Reshaping an antibody interface on the Arf-GAP domain of C824.09c

The antibody Fv in this study covered a patch of helices and loops on the Arf-GAP domain of C824.09c, an uncharacterized Schizosaccharomyces pombe protein. The patch mixed positively charged lysines with aromatic and aliphatic side chains and exposed loop backbone. All structures and effects described here were predicted by computation, and none was verified by experiment.

Target sequence: ALVLKSLLREPYNKVCADCKRNEQPRWASWNLGVFICIRCSGVHRSLGVHVSRVKSVDLDSWTDEQTENMTRWGNERANLYWEAKLAGGHVPSDSKIATFIKTKYEFKKWVLYPEIPSPE

Starting antibody: VH: QVQLVQSGAEVKKPGSSVKVSCKASGYSALEYLDEWVRQAPGQGLEWMGIIDIEFDAEDYNQRFKGRVTITADESTSTAYMELSSLRSEDTAVYYCARRDLRKNKVLDLWGQGTLVTVSS VL: DIVMTQTPLSLSVTPGQPASISCRSSQSLLFFGRYTVLHWYLQKPGQSPQLLIYEGSKRFSGVPDRFSGSGSGTDFTLKISRVEAEDVGVYYCMQDLQKSLTFGQGTKLEIK

The predicted pose of the binder on its target:
Amino acid sequence: ALVLKSLLREPYNKVCADCKRNEQPRWASWNLGVFICIRCSGVHRSLGVHVSRVKSVDLDSWTDEQTENMTRWGNERANLYWEAKLAGGHVPSDSKIATFIKTKYEFKKWVLYPEIPSPE
Amino acid sequence: QVQLVQSGAEVKKPGSSVKVSCKASGYSALEYLDEWVRQAPGQGLEWMGIIDIEFDAEDYNQRFKGRVTITADESTSTAYMELSSLRSEDTAVYYCARRDLRKNKVLDLWGQGTLVTVSS
Amino acid sequence: DIVMTQTPLSLSVTPGQPASISCRSSQSLLFFGRYTVLHWYLQKPGQSPQLLIYEGSKRFSGVPDRFSGSGSGTDFTLKISRVEAEDVGVYYCMQDLQKSLTFGQGTKLEIK
């Protein structure tokens, strides 16, 4: 809880990792290490737990492991991996956000390597 | 058969523009990122930019100071590179190349090249 | 931009002899401390570049096993154990770590 509050003060974590528009995200994908808005969290849930494991920052309980993974990633570092080849820092429109999130994490379109690196 | 076919050689005057096409055949253009590289006579390779045809998003080498524009026609699986305000030092062979998004994520397919000659 | 420096710039080899090409980057090419984003290309005379080695050491499909890549961090080597006439061309290393890709100057391999 205190660690998550501290992480949310970091500039890159103050805006949703995916839509890049919604401020002060209060949801997270703890296995991917990203802070996301409620709308994008809904899209993440539709991908299945084998891709994304969603929690509320405010309403769910967090293990030390889950909190530590958010510390090791965060939006900036996670997007260096997931959006490595995303041209122009592209920001998806509202009509394309669901497709964008699926393309990003399920199809891994913009990664340099498909094996997700250890956060170490 | 999988290949990238580029438009033919061009001779241009300084100050004009050139538009080179790159058509993918044998696969969906949405499954690749299209990148452009040029090679002046007797010189090495210089990256120019990238387009994501699915999201119509692009990035450019800042060296070209906005003279390069990359576009695409999703319906024909064709990307286009336009270089404006041509100078004699823009004489080069221009290649399109495709980053395979399903396997190794590396530039593994190259067009045949298009010679653009800029002469006064 | 990451600067890629190749040595030698030119190489003349008797058929059947080994060849070795070095590539040095101005900064580490480890992605997330683990993955090497360094690739080798061959451009044969009159042809487009073709991928030989990716991720520092992995041979691309159809590339003969006489080609090998090694190195990590900032220092990389491409080796040809027994040069053949079809190996003539210019070899380029390329970094794929940044969005703006950069290539080495090229190493021209000739048969003497």

The prefixes H: and L: mark the antibody's heavy and light chains, and unprefixed residues belong to the target. Numbering runs sequentially along each chain.

At the start, H:D52 and H:E54 formed salt bridges with K109, and L:D96 formed one with K85. H:F55 rested against a patch including F100 and W110, while the light chain's first binding loop, CDR-L1, covered Y81, L112 and Y113. Each design below was built from, and compared with, the best so far, called the working design.

1. When L:V37P was applied, predicted binding stayed about the same. The CDR-L1 valine had touched L112, whereas proline made no steady contact. Nearby L:Y35 gained packing and a backbone hydrogen bond with L112, which may have offset the loss. The swap was not kept.

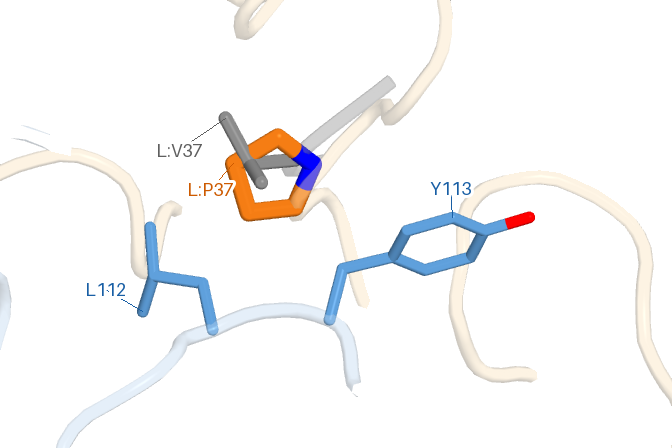
L:V37P beside L112 and Y113, with the old side chain gray, the new one orange and target residues blue. Throughout, dashed lines are the polar contacts of just the one model drawn; the description keeps to bonds found in a majority of the models.

2. Versus the working design, the combination of H:L33D, H:L101D and L:D96E was predicted to bind worse. H:D33 turned a glancing contact with K109 into a salt bridge, but H:E54 lost its own bridge to that lysine, and H:D101 gave up the leucine's packing against it. L:E96 still paired with K85. Crowding acids around one lysine may have been costly, although no swap could be blamed individually. All three were dropped.

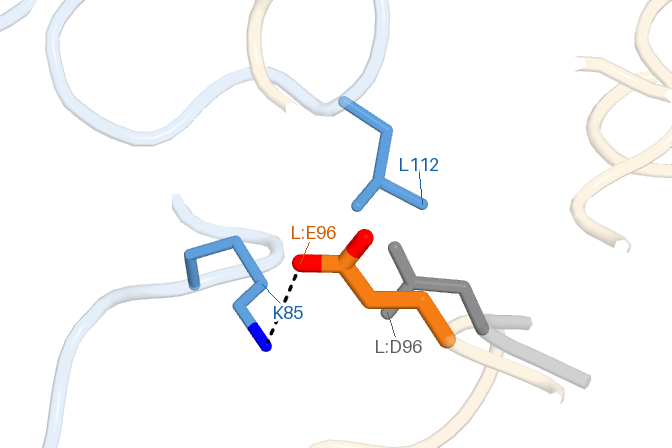
L:D96E with target residues K85 and L112.

3. The H:K105R substitution slightly enhanced predicted affinity. This CDR-H3 position kept its hydrogen bond to the K108 backbone and its contact with P114, while its other packing shifted from L112 to V111. Arginine preserved the positive charge, and its broad, flat tip may have fitted the target loop better. The swap entered the working design.

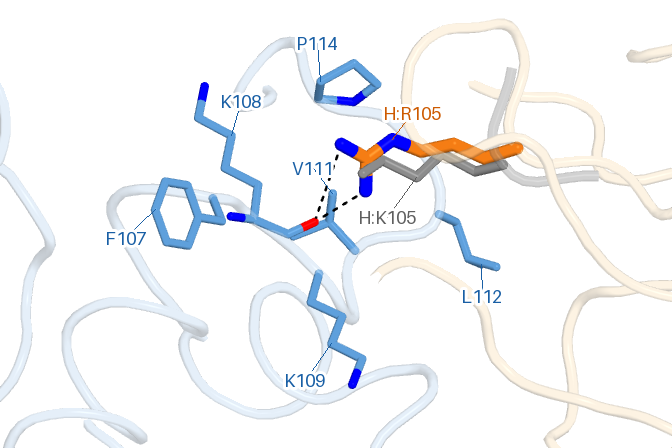
H:K105R among target residues F107, K108, K109, V111, L112 and P114.

4. Introducing H:L101T, L:Y35H and L:V37P raised modelled binding slightly. The smaller H:T101 settled against K109, which leucine had only grazed. L:H35 stayed on Y113 but lacked tyrosine's hydrogen bond to the E115 backbone, and L:P37 met L112 where valine had most recently met Y113. H:E54 also gained a backbone hydrogen bond with K96. The benefit could not be assigned to one swap, and all three were carried forward.

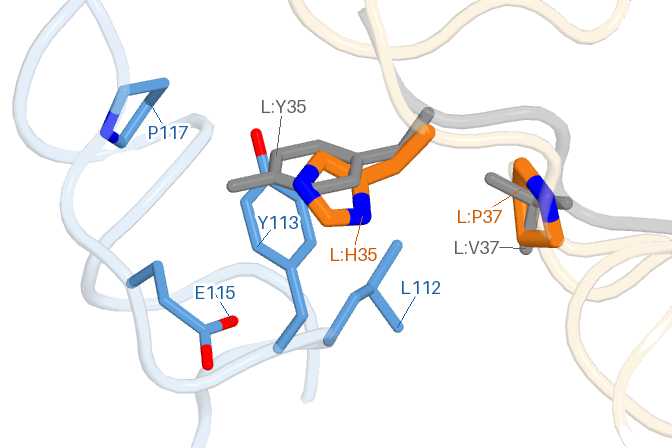
L:Y35H and L:V37P with target residues L112, Y113, E115 and P117.

5. Variant H:E31I was predicted to preserve affinity. Neither glutamate nor isoleucine made steady target contact from this CDR-H1 position, which probably explained why exchanging a charge for a hydrophobic group mattered so little. The working design retained glutamate.

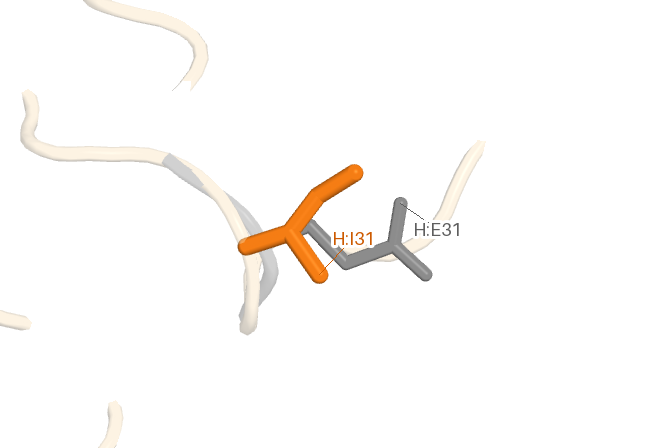
H:E31I, with no target residue near enough to be drawn.

6. Together, H:D52R, H:R99Q and H:T101E were predicted to strongly disfavor complex formation. Previously, H:D52 had bonded with K109 and W110, H:R99 had lain against the like-charged K85, and H:T101 had touched K109. The new antibody could not be placed reliably, so its contacts offered no explanation. Putting a positive charge beside K109 was one plausible cause. The swaps were discarded.

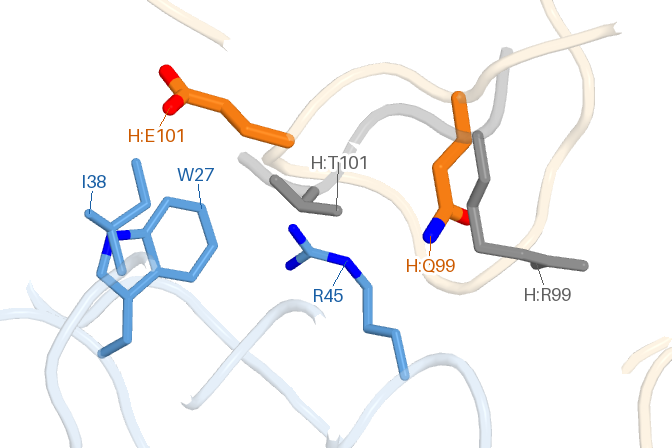
H:T101E and H:R99Q, with the earlier antibody overlaid on the new pose near target residues W27, I38 and R45.

7. When L:D96E was applied alone, binding was expected to remain essentially unchanged. The longer CDR-L3 acid kept the salt bridge to K85 and reached L112, while H:E35 also paired with K85. Meanwhile, H:R105 lost contact with V111 and L112, perhaps cancelling those gains. Aspartate stayed.

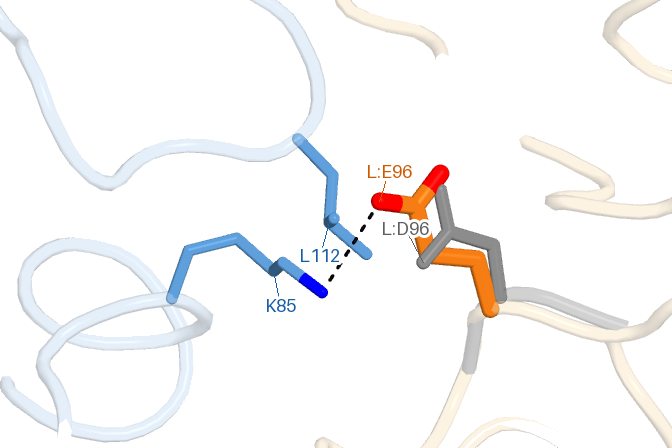
L:D96E beside target residues K85 and L112.

8. Compared with the working design, L:H35Y bound about equally well in the model. The restored tyrosine packed on Y113 as histidine had, and added packing and a backbone hydrogen bond with L112, but L:P37 lost its hold on that leucine. Either ring appeared adequate, and histidine remained.

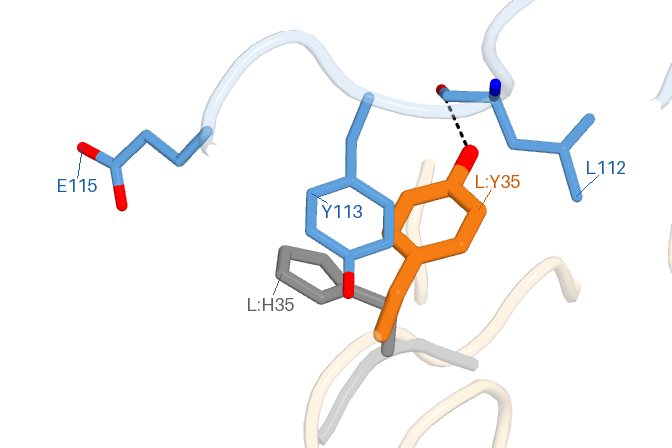
L:H35Y with target residues L112, Y113 and E115.

9. The paired substitutions L:T36N and L:D96E were neutral for predicted affinity. Neither threonine nor asparagine at L:36 engaged the target steadily, despite lying between two CDR-L1 contact residues. L:E96 again held K85 and added L112, with no more benefit than it had brought alone. Neither swap was kept.

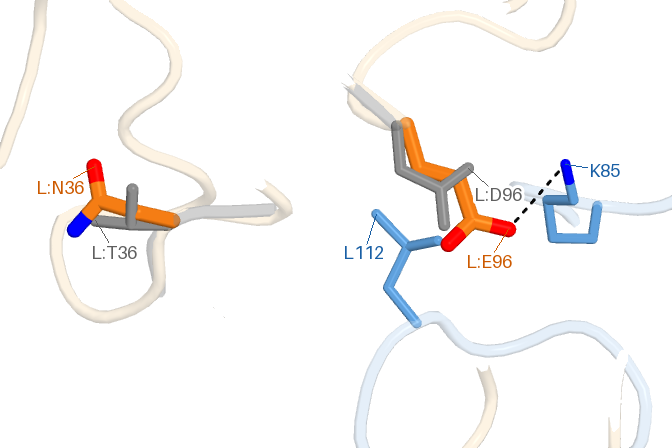
L:D96E and L:T36N with target residues K85 and L112.

10. Introducing H:E54Q with L:D96E left computed binding intact. In CDR-H2, glutamine replaced the salt bridge to K109 with a hydrogen bond and lost the backbone bond with K96. L:E96 again contacted K85 and L112. A neutral polar partner for K109 therefore seemed sufficient at H:54, at least in this pairing. The working design did not change.

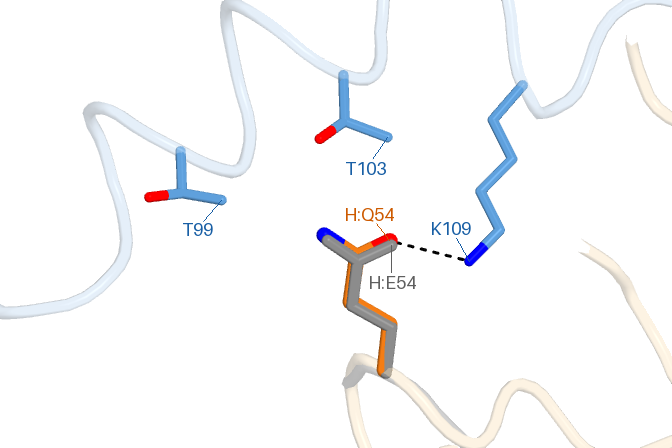
H:E54Q with target residues T99, T103 and K109.

11. The variant carrying L:H35N and L:D96E was modelled as affinity-preserving. Asparagine maintained histidine's packing on Y113 and added a hydrogen bond to it, suggesting that L:35 did not require a ring. L:E96 touched L112 but lost the salt bridge to K85, which paired with H:E35 instead. Both swaps were set aside.

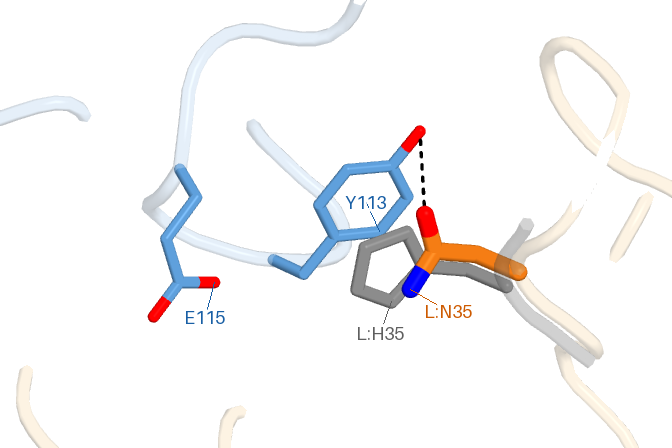
L:H35N beside target residues Y113 and E115.

12. H:T101M likely disfavored complex formation slightly, according to the prediction. Threonine had touched only K109, whereas the longer methionine also reached K85 and W110. In the same loop, however, H:R105 lost its packing on V111, L112 and Y113. Extra bulk at one position may thus have unsettled another. Threonine was retained.

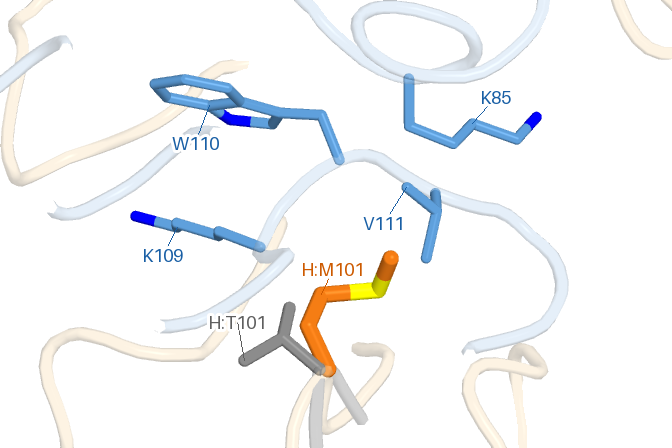
H:T101M among target residues K85, K109, W110 and V111.

13. When H:D52W and L:H35I were applied, predicted binding weakened greatly. Tryptophan spread over K85, L86, A87 and W110 and bonded to the K85 backbone, but it gave up aspartate's salt bridge with K109 and hydrogen bond to W110. Isoleucine still packed on Y113. Since L:35 had tolerated other side chains, the lost polar bonds at H:52 were the likelier cause, though that swap was not tested alone. The design was dropped.

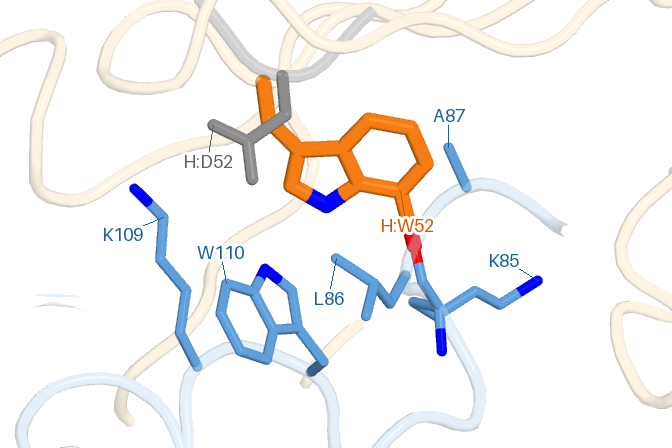
H:D52W among target residues K85, L86, A87, K109 and W110.

14. Versus the working design, H:E58I with L:P37M was predicted to bind better. In CDR-H2, glutamate had brushed A87 and G88, and isoleucine brushed only A87. Methionine packed on L112, as proline had. Its flexible hydrophobic chain may have fitted that leucine more closely, or removing a peripheral charge may have helped, but the contacts did not settle the matter. Both swaps joined the working design.

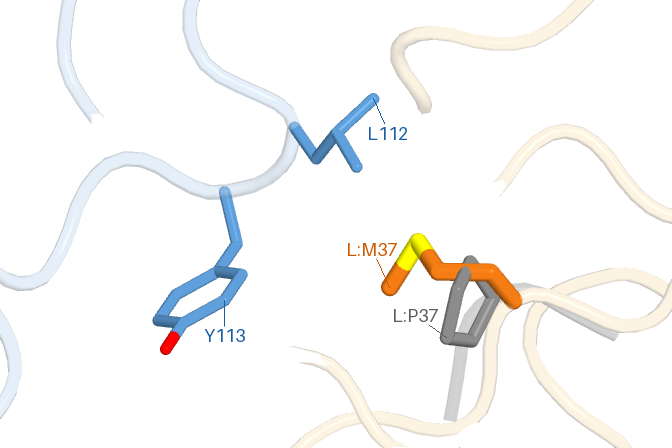
L:P37M beside target residues L112 and Y113.

15. The L:L101P substitution was neutral with respect to modelled affinity. Leucine and proline alike only skimmed K85 from this CDR-L3 position. L:K99 gained hydrogen bonds to the E83 and A84 backbone while L:Q98 lost one with K85, apparently an even trade. Leucine stayed.

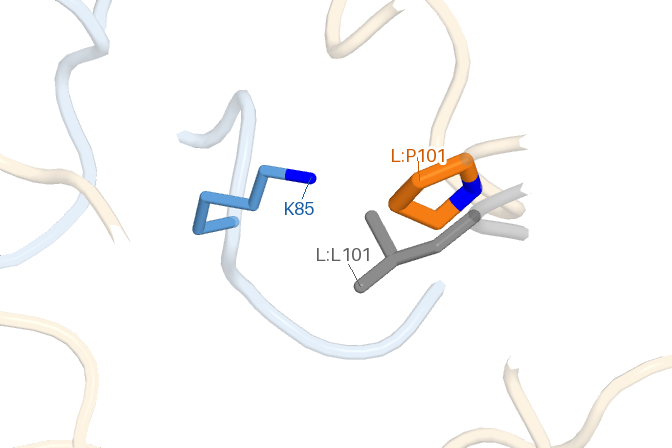
L:L101P near target residue K85.

16. Introducing H:E54L lowered predicted binding. Glutamate had supplied a salt bridge to K109 and a backbone hydrogen bond with K96, whereas leucine made only faint contact with K96, T103 and K109. Given the earlier tolerance of glutamine, this position seemed to need polarity more than charge itself. The swap was rejected.

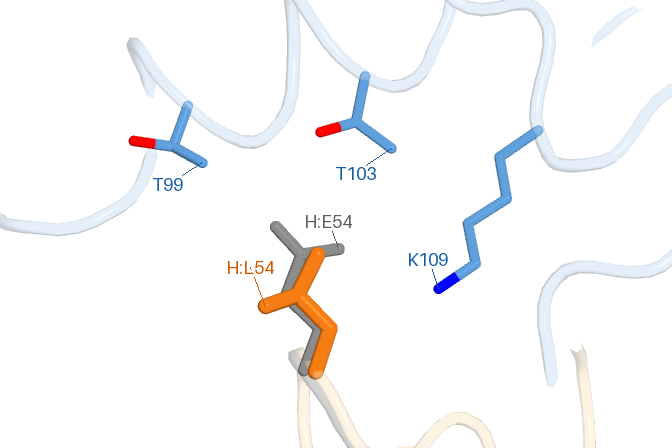
H:E54L with target residues T99, T103 and K109.

Design 14 was the best overall. It carried H:E58I, H:L101T, H:K105R, L:Y35H and L:V37M relative to the start, and was predicted to bind far better, with a confidently modelled interface.

Final antibody: VH: QVQLVQSGAEVKKPGSSVKVSCKASGYSALEYLDEWVRQAPGQGLEWMGIIDIEFDAIDYNQRFKGRVTITADESTSTAYMELSSLRSEDTAVYYCARRDTRKNRVLDLWGQGTLVTVSS VL: DIVMTQTPLSLSVTPGQPASISCRSSQSLLFFGRHTMLHWYLQKPGQSPQLLIYEGSKRFSGVPDRFSGSGSGTDFTLKISRVEAEDVGVYYCMQDLQKSLTFGQGTKLEIK

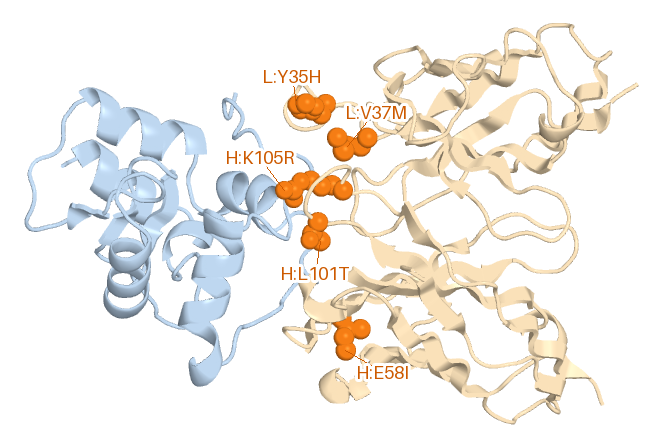
The final complex, with the target pale blue, the antibody pale orange and side chains that differ from the start as orange spheres.

For this target, the predictions favored polar partners around K109: aspartate at H:52, which also bonded to W110, and glutamate or perhaps glutamine at H:54. Aromatic packing came from H:F55 around F100 and W110 and from L:F31 and L:F32 around Y81, although these positions were never varied. Along the loop from K108 to P114, the predictions slightly preferred arginine to lysine at H:105 and compact threonine to methionine at H:101. Methionine at L:37, against L112, was favored jointly with isoleucine at H:58. L:35 accepted histidine, tyrosine or asparagine against Y113, and either acid served at L:96 near K85.

The changes to avoid, on these predictions, were leucine at H:54, combinations placing a bulky or positive residue at H:52, and probably further acids crowded around K109. Extra contacts often brought no predicted gain when existing ones were lost in exchange.